# Recognition of a GIY-YIG domain-containing protein by a helical minibinder

The target is a GIY-YIG domain-containing protein from Alphaproteobacteria, and the sequence used here may be just one domain of it. The site combines β-strands with neighbouring loops and offers aromatic, polar and charged side chains.

Target sequence: MTQVNRYLEDKAMDHIDHALGRPVDPRAETHRNYFYVIGETDLRREMASSPHWQSDGKTREGEYFSVTAEGRAALAAHLKAVGDKHRRWVVSYAGYQMEVVAISRAKARYSKWLDISDVNDSLSFGQFQRNSKVRLA

Starting binder, 78 residues: SAEEKYKKALEYYEKNKDDEKVARLFKNIRNAYLFLKSQGVDFEALEKMDDEDMTPEEREYVDEAMYIELGTDALILQ

All structures here are computed models, and the binding outcomes are predictions drawn from them, not measurements. Each variant is made from the running best and compared with it.

The starting binder engages the target through helices 2 and 4. Helix 2 reaches from the target strand bearing Gln54 and Asp56 to the loop bearing Glu29 and His31. Helix 4 lies against target Tyr34, Tyr36 and Tyr64.

## The Asp56 strand and the binder's periphery

The change p.Arg24Lys, in helix 2, is predicted to weaken binding greatly. Binder Arg24 rests against target Gln54, forms a salt bridge with Asp56 and hydrogen-bonds to Ser66, whereas the lysine variant cannot be placed reliably on the target. Positive charge alone seems insufficient, probably because lysine lacks arginine's reach and its flat array of hydrogen-bond donors.

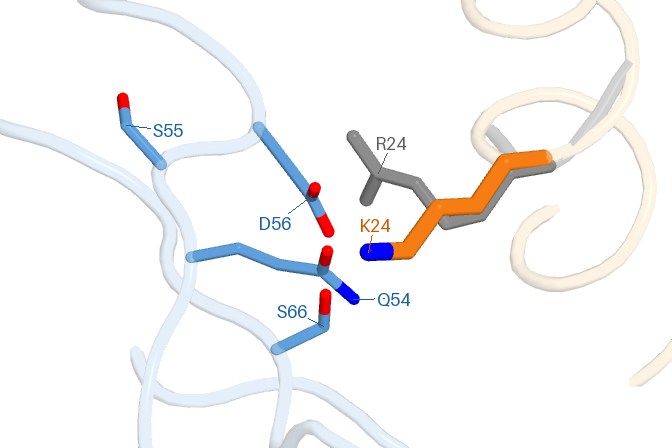
The p.Arg24Lys variant is laid onto the earlier design's pose, with the old side chain gray, the new one orange, and target Gln54, Ser55, Asp56 and Ser66 blue. The close-ups each come from a single predicted structure, whose polar contacts are dashed; the text goes by what most predictions agree on, which may be fewer bonds.

With p.Glu60Val, in helix 4, predicted affinity is essentially unchanged. The glutamate has no stable partner on the target, and valine only grazes target Met1. Neither appears to contribute much, and glutamate stays.

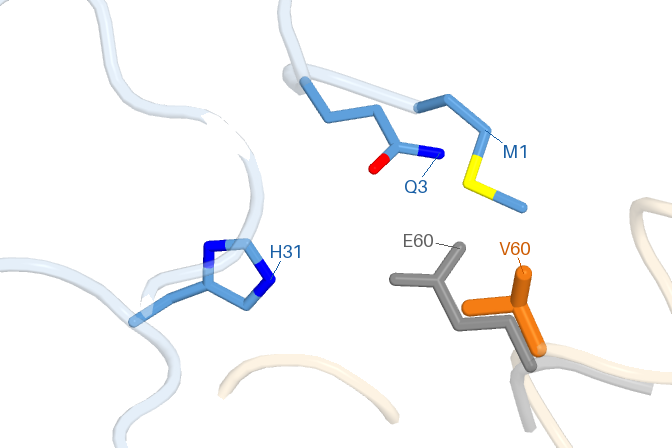
The change p.Glu60Val is shown with target Met1, Gln3 and His31.

In helix 1, p.Lys5Glu underperforms badly in silico. Binder Lys5 makes no lasting contact with the target, yet reversing its charge leaves the binding mode uncertain. The contacts do not explain this result.

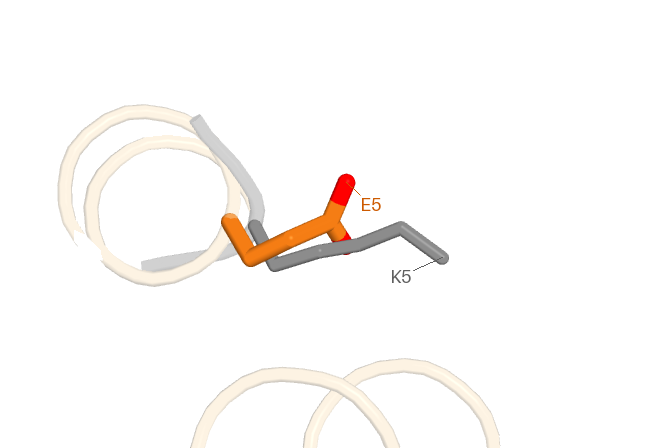
The change p.Lys5Glu has no target residue close enough to be drawn.

The modelled interface deteriorates sharply with p.Asp63Phe, in helix 4. The aspartate only brushes target Tyr34, and the phenylalanine variant yields no dependable complex. A large nonpolar ring may be hard to accommodate here, even with an aromatic partner nearby.

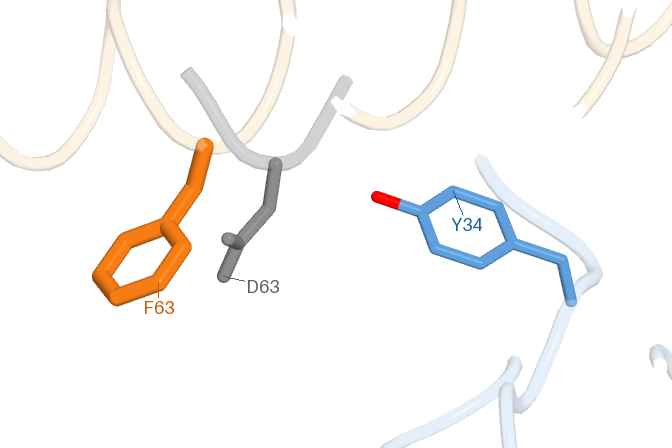
The change p.Asp63Phe is shown beside target Tyr34.

The helix 2 change p.Lys21Gln leaves predicted binding about level. Lysine makes marginal contact with target Ser55, while glutamine hydrogen-bonds to that residue's backbone. A peripheral hydrogen bond may do little more than replace one with water, and the change is not kept.

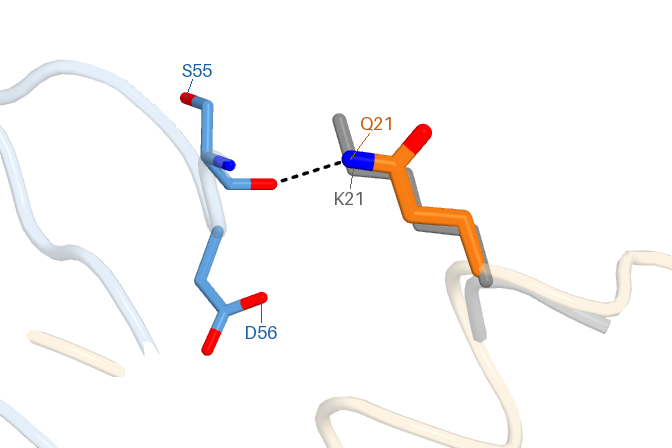
The change p.Lys21Gln is shown with target Ser55 and Asp56.

## Helix 4 and the target's tyrosines

Predicted affinity falls steeply with p.Tyr67Ile. Binder Tyr67 lies against target Tyr34 and Tyr64, and with isoleucine the binder finds no well-defined position. A shorter, branched side chain probably cannot span both target rings as tyrosine does.

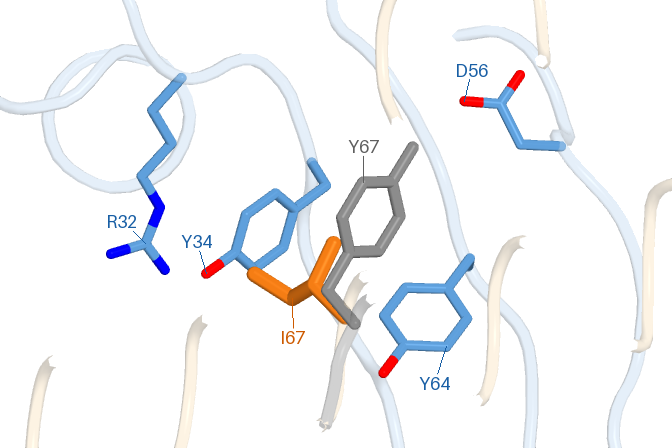
The p.Tyr67Ile variant is laid onto the earlier design's pose, with target Arg32, Tyr34, Asp56 and Tyr64.

One helical turn along, p.Gly71Val is predicted to strengthen binding. Glycine scarcely reaches target Tyr64, whereas valine packs against it, and binder Glu64 gains a backbone hydrogen bond with target Tyr34. The small nonpolar side chain plausibly fills unused space beside the ring. This variant becomes the running best.

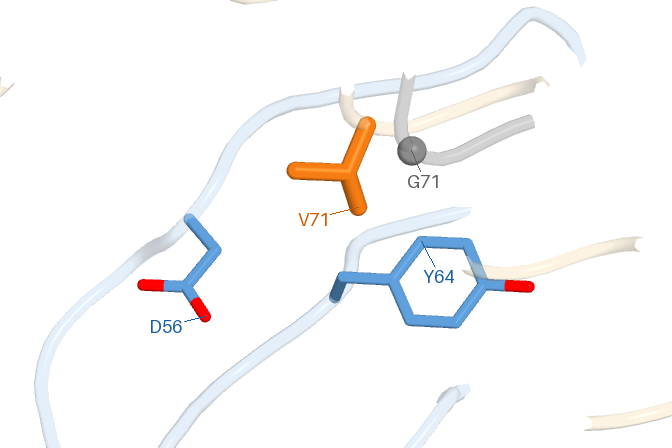
The change p.Gly71Val is shown with target Asp56 and Tyr64.

The variant combining p.Glu60Trp and p.Met66Ile, both in helix 4, is predicted to bind far more weakly. Beforehand, binder Glu60 skims target Tyr34 and binder Met66 sits against target Tyr36. Afterwards, the complex is too uncertain to assign contacts. Either tryptophan's bulk or the loss of flexible methionine could be responsible.

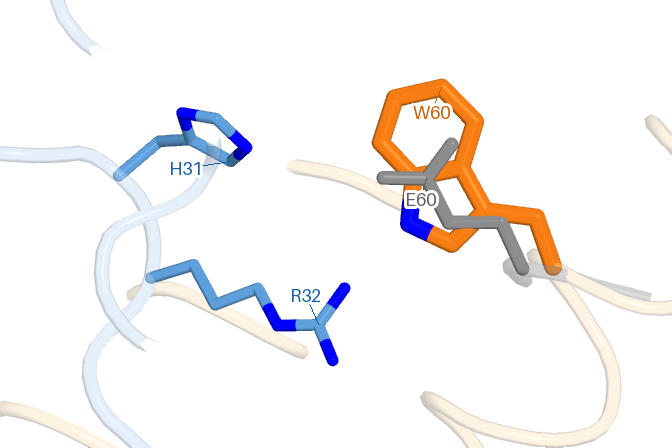
The change p.Glu60Trp is shown with target His31 and Arg32.

## Helix 2 and the target's His31 loop

The change p.Asn28Ala makes little difference in silico. The asparagine lightly touches target Asn33, Asp56 and Ser66, while alanine has no steady partner. Elsewhere, binder Ala74 gains packing against target Gly57, and binder Asn31 loses its packing against target His31. These small shifts may offset one another, and asparagine is retained.

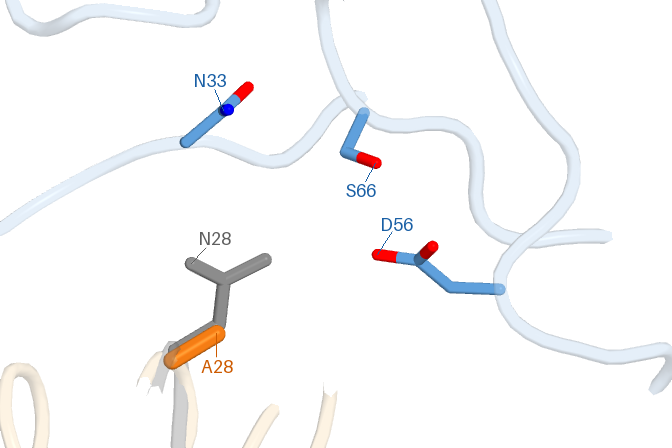
The change p.Asn28Ala is shown with target Asn33, Asp56 and Ser66.

When p.Asn31Arg and p.Phe35His are made together, the modelled interface improves. Binder Asn31 hydrogen-bonds to target Glu29 and lies against His31. Arginine gives up the Glu29 bond, packs along both His31 and Asn33, and hydrogen-bonds to the Asn33 backbone. At binder position 35, histidine meets target His31 as phenylalanine does.

Further hydrogen bonds link binder Arg24 to the backbone of target Ser55, and binder Tyr67 to target Asp56. Arginine's length and polar tip seem suited to a loop with accessible backbone, but neither change can be credited alone. Both join Val71 in the running best.

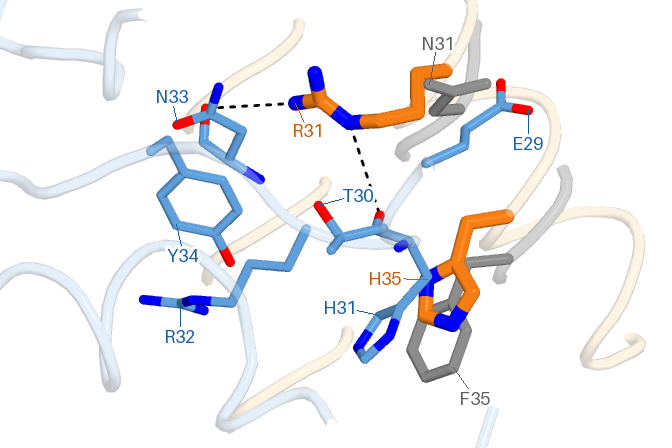
The changes p.Asn31Arg and p.Phe35His are shown with the target segment from Glu29 to Tyr34.

Pairing p.His35Phe with the helix 4 change p.Glu64Leu is predicted to weaken binding. Each position keeps its packing partner, target His31 and Tyr34 respectively. However, binder Arg31 leaves target Asn33 for a salt bridge with Glu29, and binder Met66 loses its packing against target Tyr36. The two polar side chains may help position their neighbours, though their effects cannot be separated.

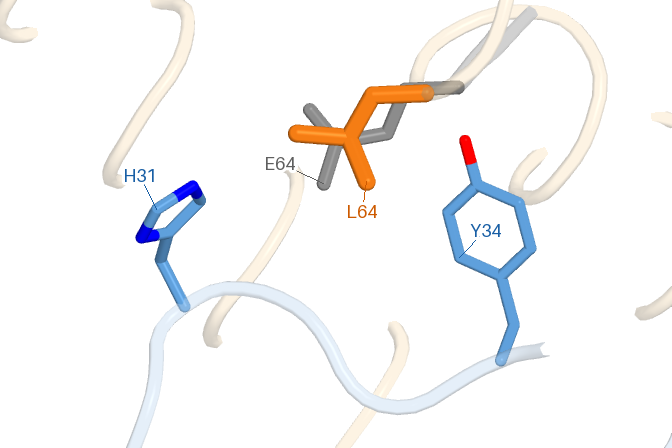
The change p.Glu64Leu is shown with target His31 and Tyr34.

With p.Arg31Tyr, predicted affinity falls a long way. Where arginine engages target His31 and Asn33, tyrosine packs against Glu29 and hydrogen-bonds to it, and binder Lys27 forms a salt bridge with the same glutamate. Meanwhile, binder Arg24 loses its bond to target Ser55, and binder His35 and Glu64 lose their packing against target His31 and Tyr34. Contact with Glu29 appears to be poor compensation for these losses.

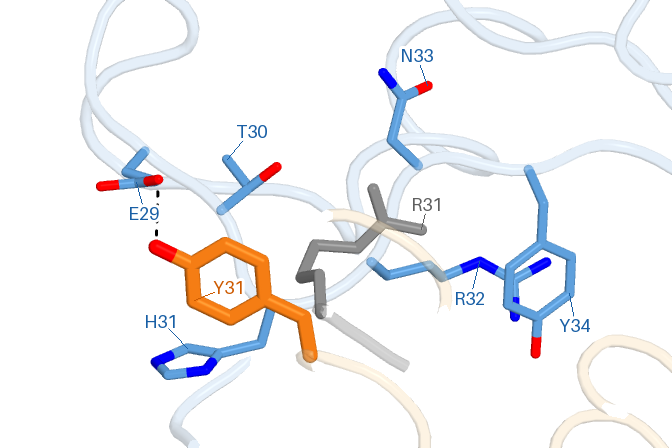
The change p.Arg31Tyr is shown with the target segment from Glu29 to Tyr34.

The p.His35Tyr variant outperforms the running best in silico and replaces it. Both rings lie against target His31, so the contacts differ only elsewhere. Binder Asn28 gains a hydrogen bond to the backbone of target Asn33 as binder Arg31 loses its own. Arg31 adds packing against target Arg32, and binder Tyr67 against target Asp56. A larger ring that retains a polar group may seat the helix more favorably.

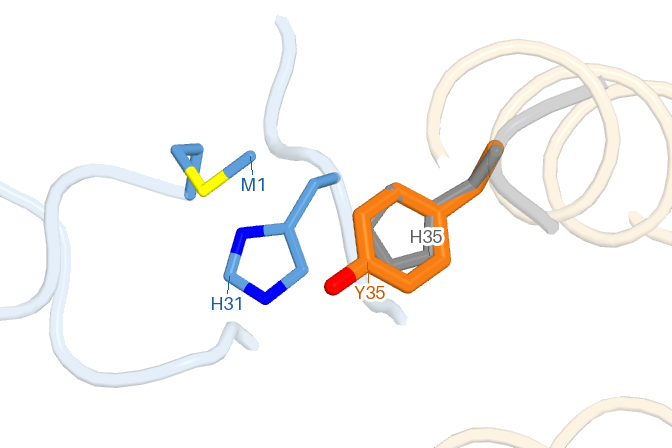
The change p.His35Tyr is shown with target Met1 and His31.

The p.Ala32Val variant is predicted to bind more weakly. Alanine has no persistent target contact, and valine only grazes target His31 and Tyr34. Binder Asn28 loses its hydrogen bonds to target Asn33 and Asp56, binder Arg24 exchanges target Ser55 for Ser66, and binder Arg31 pairs with target Glu29. The added bulk probably disturbs the adjacent polar network.

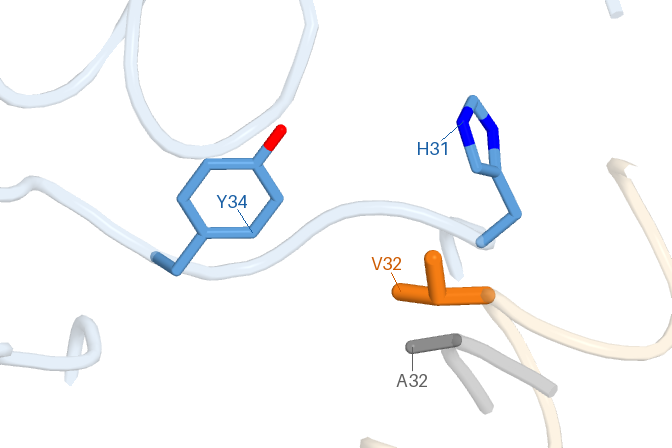
The change p.Ala32Val is shown with target His31 and Tyr34.

## The aromatic patch and the rim of the interface

With p.Glu60Ser and p.Tyr67Glu together in helix 4, the modelled interface deteriorates severely. Binder Glu60 hardly touches target His31, but Tyr67 packs against target Tyr34, Asp56 and Tyr64 and hydrogen-bonds to Asp56. The variant has no reliable binding mode. Replacing the ring with a negative charge near Asp56 is a plausible cause, consistent with the isoleucine result, although this pair does not isolate it.

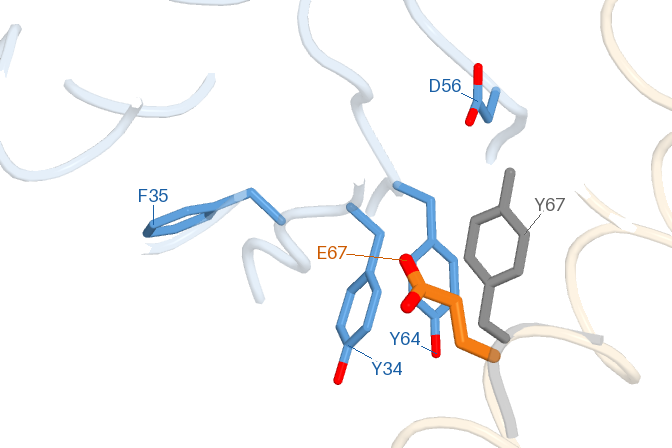
The variant carrying p.Tyr67Glu is laid onto the earlier design's pose, with target Tyr34, Phe35, Asp56 and Tyr64.

The combination of p.Tyr35Gln in helix 2 and p.Ala74Asp in helix 4 underperforms by a wide margin in silico. In the running best, Tyr35 rests on target His31 and Ala74 brushes target Gly57 and Lys58, whereas the variant's placement is unresolved. Losing the ring, putting a carboxylate close to the target strand, or both may be to blame.

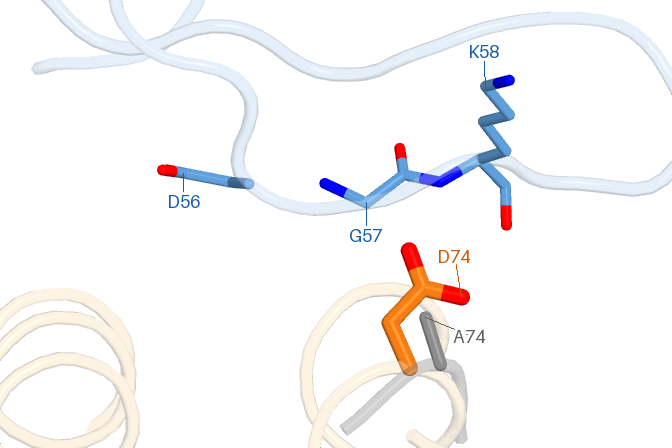
The variant carrying p.Ala74Asp is laid onto the earlier design's pose, with target Asp56, Gly57 and Lys58.

Predicted affinity holds roughly steady with p.Lys21Asn, in helix 2. Neither side chain makes a lasting target contact in this design. As with glutamine, the position seems tolerant, and lysine remains.

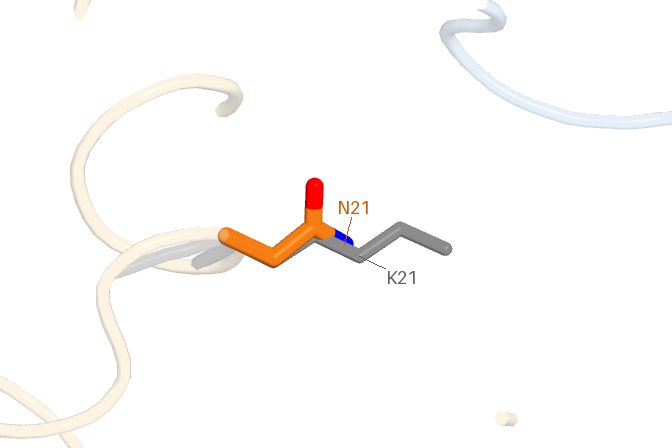
The change p.Lys21Asn has no target residue close enough to be drawn.

## The interface as a whole

The best design overall carries p.Asn31Arg, p.Phe35Tyr and p.Gly71Val. It is predicted to bind far more tightly than the starting binder, and its interface is modelled with confidence.

Final binder: SAEEKYKKALEYYEKNKDDEKVARLFKNIRRAYLYLKSQGVDFEALEKMDDEDMTPEEREYVDEAMYIELVTDALILQ

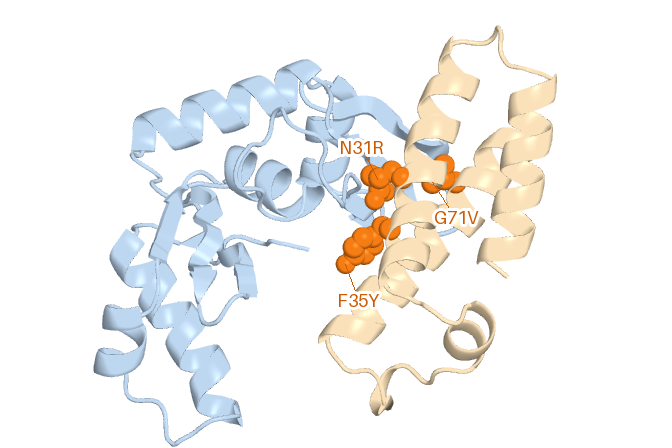
The whole final complex is shown with the target pale blue, the binder pale orange, and the side chains that differ from the start as orange spheres.

On binder helix 2, the predictions favor a polar network capped by an aromatic ring. Arg24 pairs with target Asp56, Leu25 packs against that aspartate, and Asn28 links it to the backbone of target Asn33, although alanine is tolerated at position 28 in an earlier design. Arginine at position 31 follows the target loop from His31 to Asn33, and tyrosine at position 35 covers target His31.

On helix 4, they favor broad packing against the target's tyrosines. Binder Tyr67 spans target Tyr34 and Tyr64 while hydrogen-bonding to Asp56, and nonpolar Leu70 and Val71 add cover over Tyr64. Binder Glu64 and Met66 rest against target Tyr34 and Tyr36 respectively.

The predictions argue against lysine at binder position 24, tyrosine at 31, loss of the ring at 67, added bulk at 32 or 63 and, for unclear reasons, glutamate at 5. The polar replacements at position 21 offer no computed gain, and new contacts with target Glu29 repeatedly accompany weaker predicted binding. The models favor keeping helix 2 engaged with the target's His31 to Asn33 loop instead.